# Mutating a nanobody against a DUF5067 protein

The target was a DUF5067 domain-containing protein from Aggregatibacter, possibly just one domain of it. The binding site combined a largely hydrophobic patch on its strands with a more polar helix and nearby loops.

Target sequence: MKYFNLFTSLVLSSFLALSSVNAAEPKAKTTQPVQQSTKTKNTQEAALSQFKKSVDIHFEERDIVVDEDNQAYVLVKYSVENKSNKSIKSLYWIAAYLYDQQMIYSQDVPLNFAQPMAPKAKITVNLRIPFNQIPEQYRTLFTHLQEPIQVYSVARNVTFADGQQINVAN

Starting nanobody: EVQLVESGGGQVETGGSLRLSCQASGSPLSTYDVAWFRQRPGKEREFVATISSDGSLTTYGSSVKGRFTISRDNAKSTVYLQMNSLKPEDTAVYYCYAYGQGRDSWGQGTQVTVSS

Folding the sequences together gives this model.
């Protein structure tokens, strides 16, 4: 699936161009009141549990690559598995990168599948962090492939081909 | 805008040493991180080492760690790669690469040949 190799850069552009197609993004993306009401917290926990039963997003490795246009970047490889019995039309998560318990970088990862991701399928998703766009204070840190940068996948949304959604408000 | 010129390549026997230099002009090198990459025959360019703009952080590829040392002298707008215990598999064109602030620049490369 060619989408996945250049995907976050092009998908972000496609998301903007496809805002009318994916414009049904729930207001859950907007900041909810931070009030930790018991009702809101339980709803978020239930949505997260449903998401995790349906989708597994696992960080695999980082590498340093130079492409055919001589652009150097950090490649961040994930495996994504559809654990459900339904096809996935789109998937949205945040890749969060922590070092020494502090977030040092994050990326929105909106995936729209040209062909819905089949039940039980597993794919590789490659994200790119171009060397010339690494935040100044972390430029060299991201090239420490041996250092334990912690990578988290913050679940946001999965939309199935039947139109059902799981929205995880964070 | 930053222009990079590598020097110090050449031919050396296995076990020998070389020191590469990367001289910058056109913009101050002190605002850039600098990396060395290499391209071995028939291979894609691969990461060798990088050094932060102030010199405080360095990272090495696993194949060169312990043998190569990257350093910089910002007053001379120069980055160095000290290569010790050279092996035939270190034979490559070595490129320096300045990056950061939304910009990047490659040097033209310098050939290193390690003979048996």
């Amino acid at each position: 699936m060619k989408y996945f190799n250049l995907f976050t850069s092009l998908v972000l552009s496609s998301f903007l161009a496809l805002s009318s197609v994916n414009a049904a993004e729930p207001k859950a993306k907007t900041t909810q009141p931070v009030q930790q009401s018991t009702k809101t917290k339980n709803t978020q926990e239930a949505a997260l549990s449903q998401f995790k039963k349906s989708v597994d997003i696992h960080f695999e490795e980082r590498d340093i690559v130079v492409d055919e246009d001589n652009q150097a970047y950090v490649l961040v490889k994930y495996s994504v598995e559809n654990k459900s019995n339904k096809s996935i039309k789109s998937l949205y998560w945040i890749a969060a990168y922590l070092y020494d318990q502090q977030m040092i970088y994050s990326q929105d990862v909106p995936l729209n599948f040209a062909q819905p991701m089949a039940p039980k399928a597993k794919i590789t998703v490659n994200l790119r962090i171009p060397f010339n766009q690494i935040p100044e204070q972390y430029r060299t840190l991201f090239t420490h492939l041996q250092e334990p940068i912690q990578v988290y996948s913050v679940a946001r949304n999965v939309t199935f081909a039947d139109g059902q959604q799981i929205n995880v408000a964070n | 805008e930053v222009q990079l010129v590598e020097s110090g390549g050449g031919q050396v026997e296995t076990g020998g040493s070389l020191r590469l230099s990367c001289q910058a002009s056109g913009s101050p090198l002190s605002t850039y991180d600098v990396a060395w990459f290499r391209q071995r025959p028939g291979k894609e360019r691969e990461f060798v080492a990088t050094i932060s703009s102030d010199g405080s952080l360095t990272t090495y590829g696993s194949s060169v760690k312990g043998r190569f040392t990257i350093s910089r002298d910002n007053a001379k707008s120069t980055v160095y790669l000290q290569m010790n215990s050279l092996k035939p598999e270190d034979t490559a064109v070595y490129y320096c690469y300045a990056y950061g602030q939304g910009r990047d620049s490659w040097g033209q490369g310098t050939q290193v040949t390690v003979s048996s």

Numbering runs sequentially along each chain, without an antibody scheme. All structures and binding outcomes here are computer predictions, not measurements.

The binder's framework covered target Ile64, Val66 and Phe131, while its CDR loops reached the region from Arg139 to His144. Each mutant was made from, and compared with, the best design so far, called the working design.

## D33N

The predicted effect of D33N on affinity was severely detrimental. In CDR1, Asp33 had formed a salt bridge with target Arg139 and hydrogen bonds to the side chain and backbone of Thr140. The mutant could not be placed reliably on the target. Asparagine is similar in shape but neutral, so the missing charge was the likely cause.

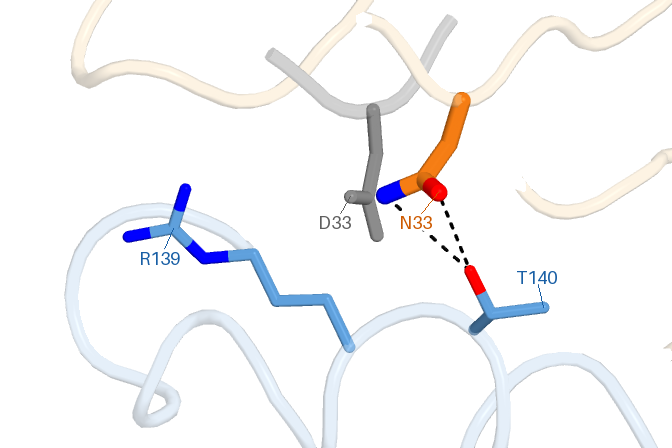
D33N beside target Arg139 and Thr140, with the old side chain gray, the new one orange and target residues blue. Only one of the repeated predictions is pictured each time, with dashes for its possible hydrogen bonds; the text goes by what most predictions agree on, which may be fewer bonds.

## T31E + D33K + I51P + S53D

With T31E + D33K + I51P + S53D, predicted association was strongly disfavored, and no dependable complex emerged. Binder Thr31 had made a backbone hydrogen bond to target Arg139, while Ile51 and Ser53 were peripheral. Lysine at 33 would set a positive charge against that arginine, a plausible cause, though the other mutations may have contributed.

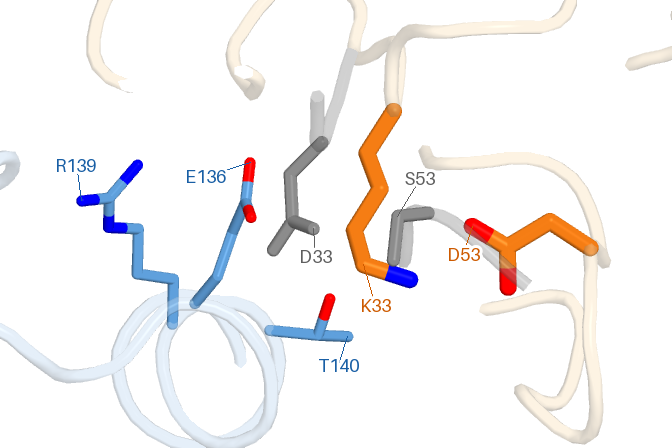
D33K and S53D with target Glu136, Arg139 and Thr140.

## T58A

T58A left the modelled hold on the target about as it was. In CDR2, Thr58 had bonded to target His144 through its backbone, whereas alanine only grazed Thr140. Some contacts vanished elsewhere, but binder Phe47 gained packing on target Thr143 and binder Thr50 on Thr140, perhaps compensating. The working design was unchanged.

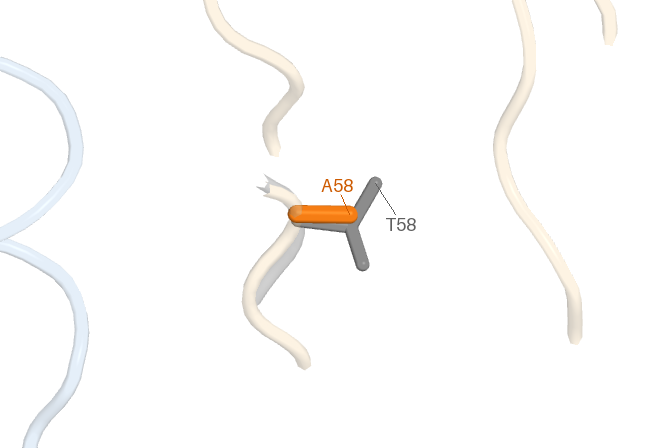
T58A, with no target residue near enough to draw.

## T59S + G100A + Q101K + R103D

T59S + G100A + Q101K + R103D was predicted to strengthen binding and became the working design. Thr59 had packed against target Thr143 and His144, hydrogen-bonding to the latter. Serine stayed against His144 and bonded instead to Gln146 and the Leu145 backbone.

In CDR3, the marginal Gln101 gave way to a lysine that lay against target Gln133 and Glu136, with a backbone hydrogen bond to Glu136. Binder positions 100 and 103 remained peripheral. The new polar contacts may have helped, but no single mutation could be credited.

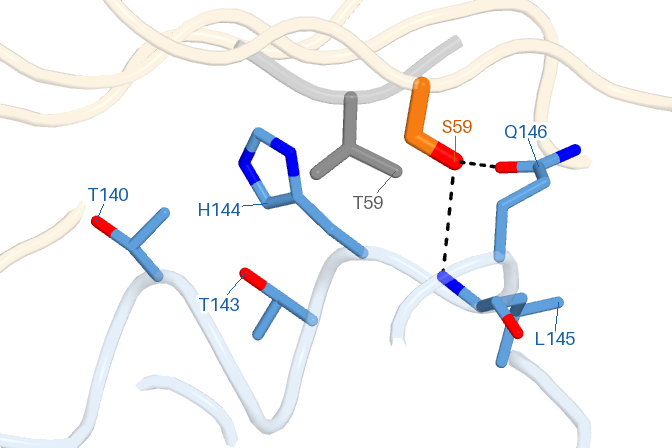
T59S with target Thr143, His144, Leu145 and Gln146.

## T58L

The computed effect of T58L on affinity was detrimental. Threonine by now only brushed target His144, and leucine did the same. Farther away, binder Lys101 lost its contacts with target Glu136, but nothing at the mutated site explained the decline.

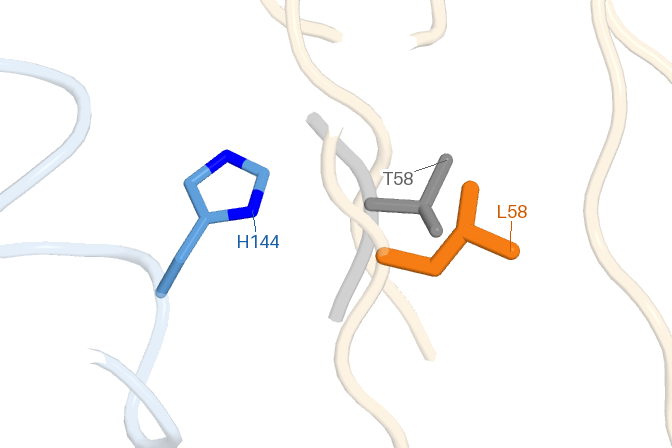
T58L beside target His144.

## D33N + Y97F + A100V + K101M

For the binder carrying D33N + Y97F + A100V + K101M, modelled association was heavily disfavored, with no credible binding arrangement. Tyr97 had rested on target Ala72 and Phe131, Lys101 had met Gln133 and Glu136, and Ala100 had contributed little contact. D33N had been very damaging alone, so the other mutations could not be judged.

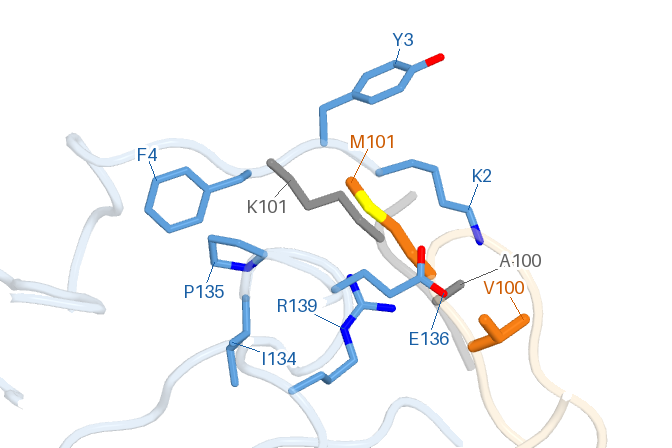
K101M and A100V with target residues including Tyr3, Pro135, Glu136 and Arg139.

## Y99I

Y99I left the predicted hold far looser, and the binder's placement became uncertain. In CDR3, Tyr99 had packed against target Phe131, Arg139 and Thr143 and hydrogen-bonded to Thr143. Isoleucine is hydrophobic but shorter, and probably could not replace a flat ring that suits both aromatic and arginine neighbors.

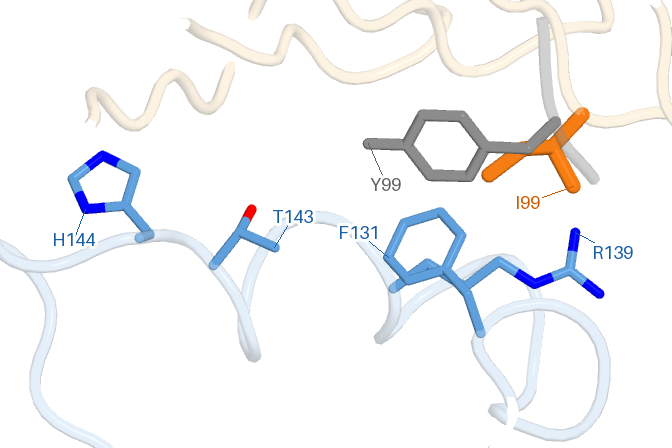
Y99I with target Phe131, Arg139, Thr143 and His144.

## Y32D + Y99T

In the calculations, Y32D + Y99T weakened binding greatly and gave no trustworthy complex. Binder Tyr32 had scarcely reached target Arg139. Threonine at 99 offered a hydroxyl without tyrosine's ring or reach, which fitted the Y99I result, although Y32D could have added harm.

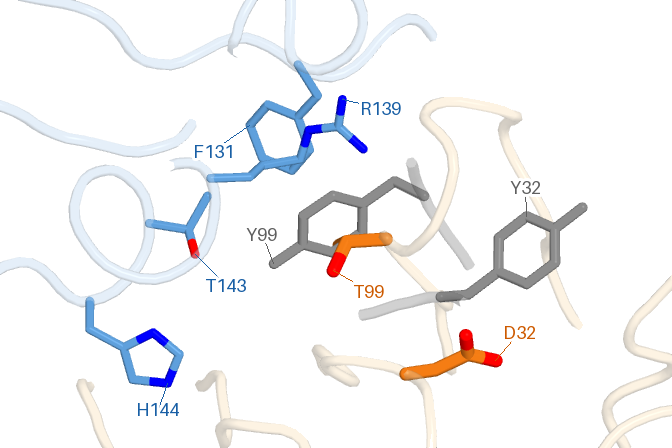
Y99T and Y32D with target Phe131, Arg139, Thr143 and His144.

## T31V + T50G

The expected effect of T31V + T50G on affinity was beneficial, and both were carried forward. Binder position 31 just skimmed target Arg139 before and after. Thr50 had packed on target His144, while glycine made only a glancing contact with Thr140.

Nearby, binder Ile51 gained a backbone hydrogen bond to target Thr140, binder Phe47 met Thr143, and binder Leu57 met Leu141. Removing a side chain may have let CDR2 settle against the helix, though neither mutation was tested alone. The gain came despite binder Lys101 leaving target Glu136 and binder Asp104 losing its packing on Asn132.

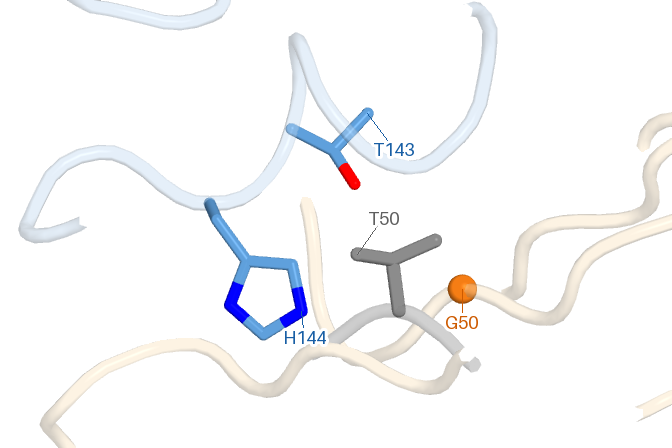
T50G beside target Thr143 and His144.

## S52G

With S52G, association was predicted to be less favorable. Glycine preserved this residue's backbone hydrogen bond to target Thr140, but the one from neighboring binder Ile51 disappeared. Serine may have helped hold CDR2 in shape, which flexible glycine would do less well.

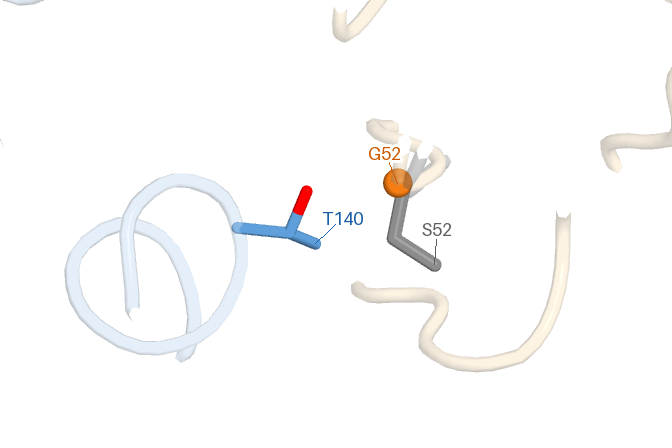
S52G beside target Thr140.

## D33N + S59D + Y97L + K101S

D33N + S59D + Y97L + K101S left the computed hold much looser, without a reliable bound structure. Ser59 had by now been bonding to target Thr143 and packing on His144, Tyr97 had covered Ala72 and Phe131, and Lys101 had been marginal. Losing the Asp33 salt bridge could have sufficed, obscuring the other effects.

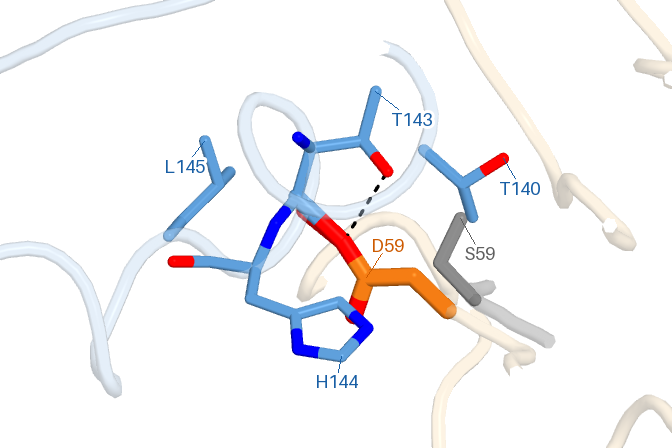
S59D with target Thr140, Thr143, His144 and Leu145.

## D33N + I51P + A100G + D104E

D33N + I51P + A100G + D104E was predicted to weaken binding drastically, and no convincing complex formed. Ala100 and Asp104 had sat at the interface's edge. Besides the charge lost at 33, proline, which lacks an amide hydrogen and constrains the chain, may have disrupted Ile51's backbone bond to target Thr140.

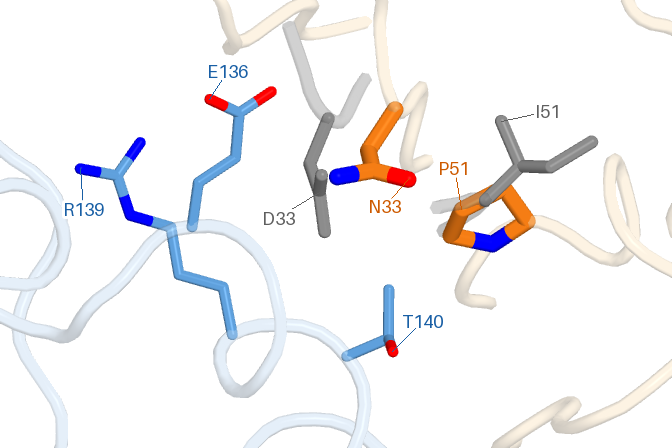
D33N and I51P with target Glu136, Arg139 and Thr140.

## S59L + Y97R

The modelled effect of S59L + Y97R on affinity was strongly detrimental, leaving the binder's position unresolved. Leucine removed the hydroxyl suited to bonding with target Thr143, and arginine brought charge where tyrosine had covered nonpolar Ala72 and Phe131. Either could have been responsible.

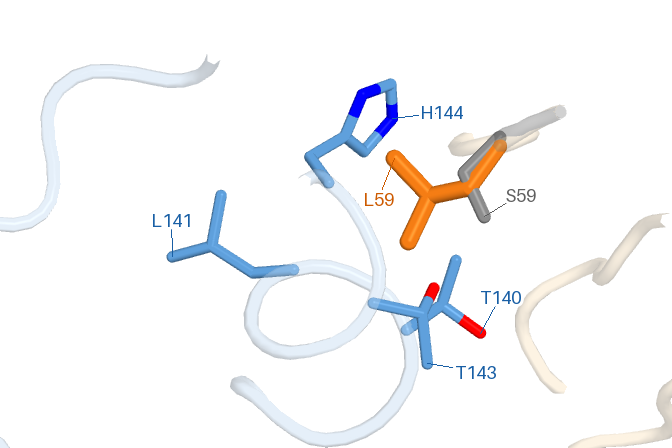
S59L, laid onto the earlier design's pose, with target Thr140, Leu141, Thr143 and His144.

## L57D

For the binder carrying L57D, predicted association was favored, and this mutant became the working design. In CDR2, Leu57 had packed against target Thr140, Leu141 and His144. Aspartate kept the Thr140 contact and added hydrogen bonds to His144 and the Leu141 backbone. A short carboxylate apparently suited these polar groups better than a hydrocarbon did.

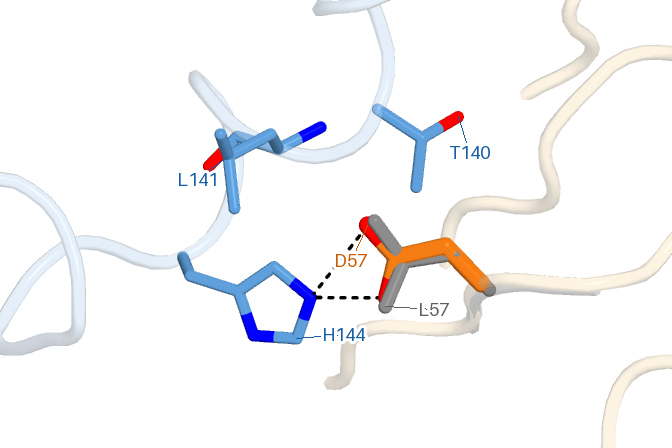
L57D with target Thr140, Leu141 and His144.

## D103K

D103K left the expected hold essentially unchanged and was not kept. Both side chains at this CDR3 position barely reached target Asn132, probably too remote for the charge reversal to matter.

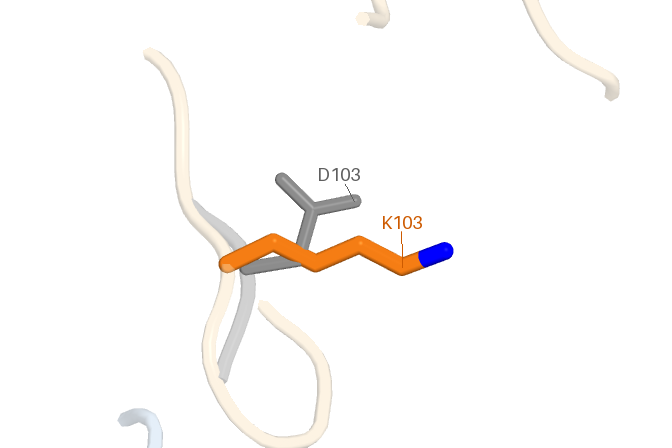
D103K, with no target residue close enough to show.

## What the predictions favor

The best design carried T31V + T50G + L57D + T59S + G100A + Q101K + R103D. It had a confidently modelled interface and far better predicted binding than the start.

Final nanobody: EVQLVESGGGQVETGGSLRLSCQASGSPLSVYDVAWFRQRPGKEREFVAGISSDGSDTSYGSSVKGRFTISRDNAKSTVYLQMNSLKPEDTAVYYCYAYAKGDDSWGQGTQVTVSS

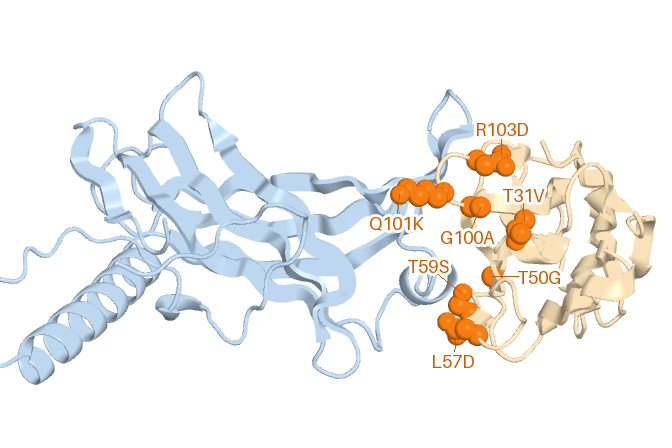
The final complex, with the target pale blue, the binder pale orange and side chains that differ from the start as orange spheres.

The predictions most clearly favored two binder anchors: an acidic Asp33 facing target Arg139 and Thr140, and an aromatic Tyr99 against Phe131 and Arg139. Binder Phe37, Arg45, Phe47, Tyr97 and Trp106 covered the patch around target Ile64, Val66, Ala72 and Phe131, though none was tested alone.

Along target Thr140 to His144, the models preferred small, hydrogen-bonding CDR2 residues, with aspartate at 57, serine at 52 and backbone bonds from 51 and 52. Gly50 and Ser59 fitted this picture but were introduced only in combinations. Position 58 tolerated alanine, and 103 accepted either charge.

The changes to avoid, on these predictions, were removing the charge at 33, replacing the ring at 99, and placing glycine at 52 or leucine at 58. Proline at 51 and arginine at 97 remained suspect, having appeared only alongside other mutations.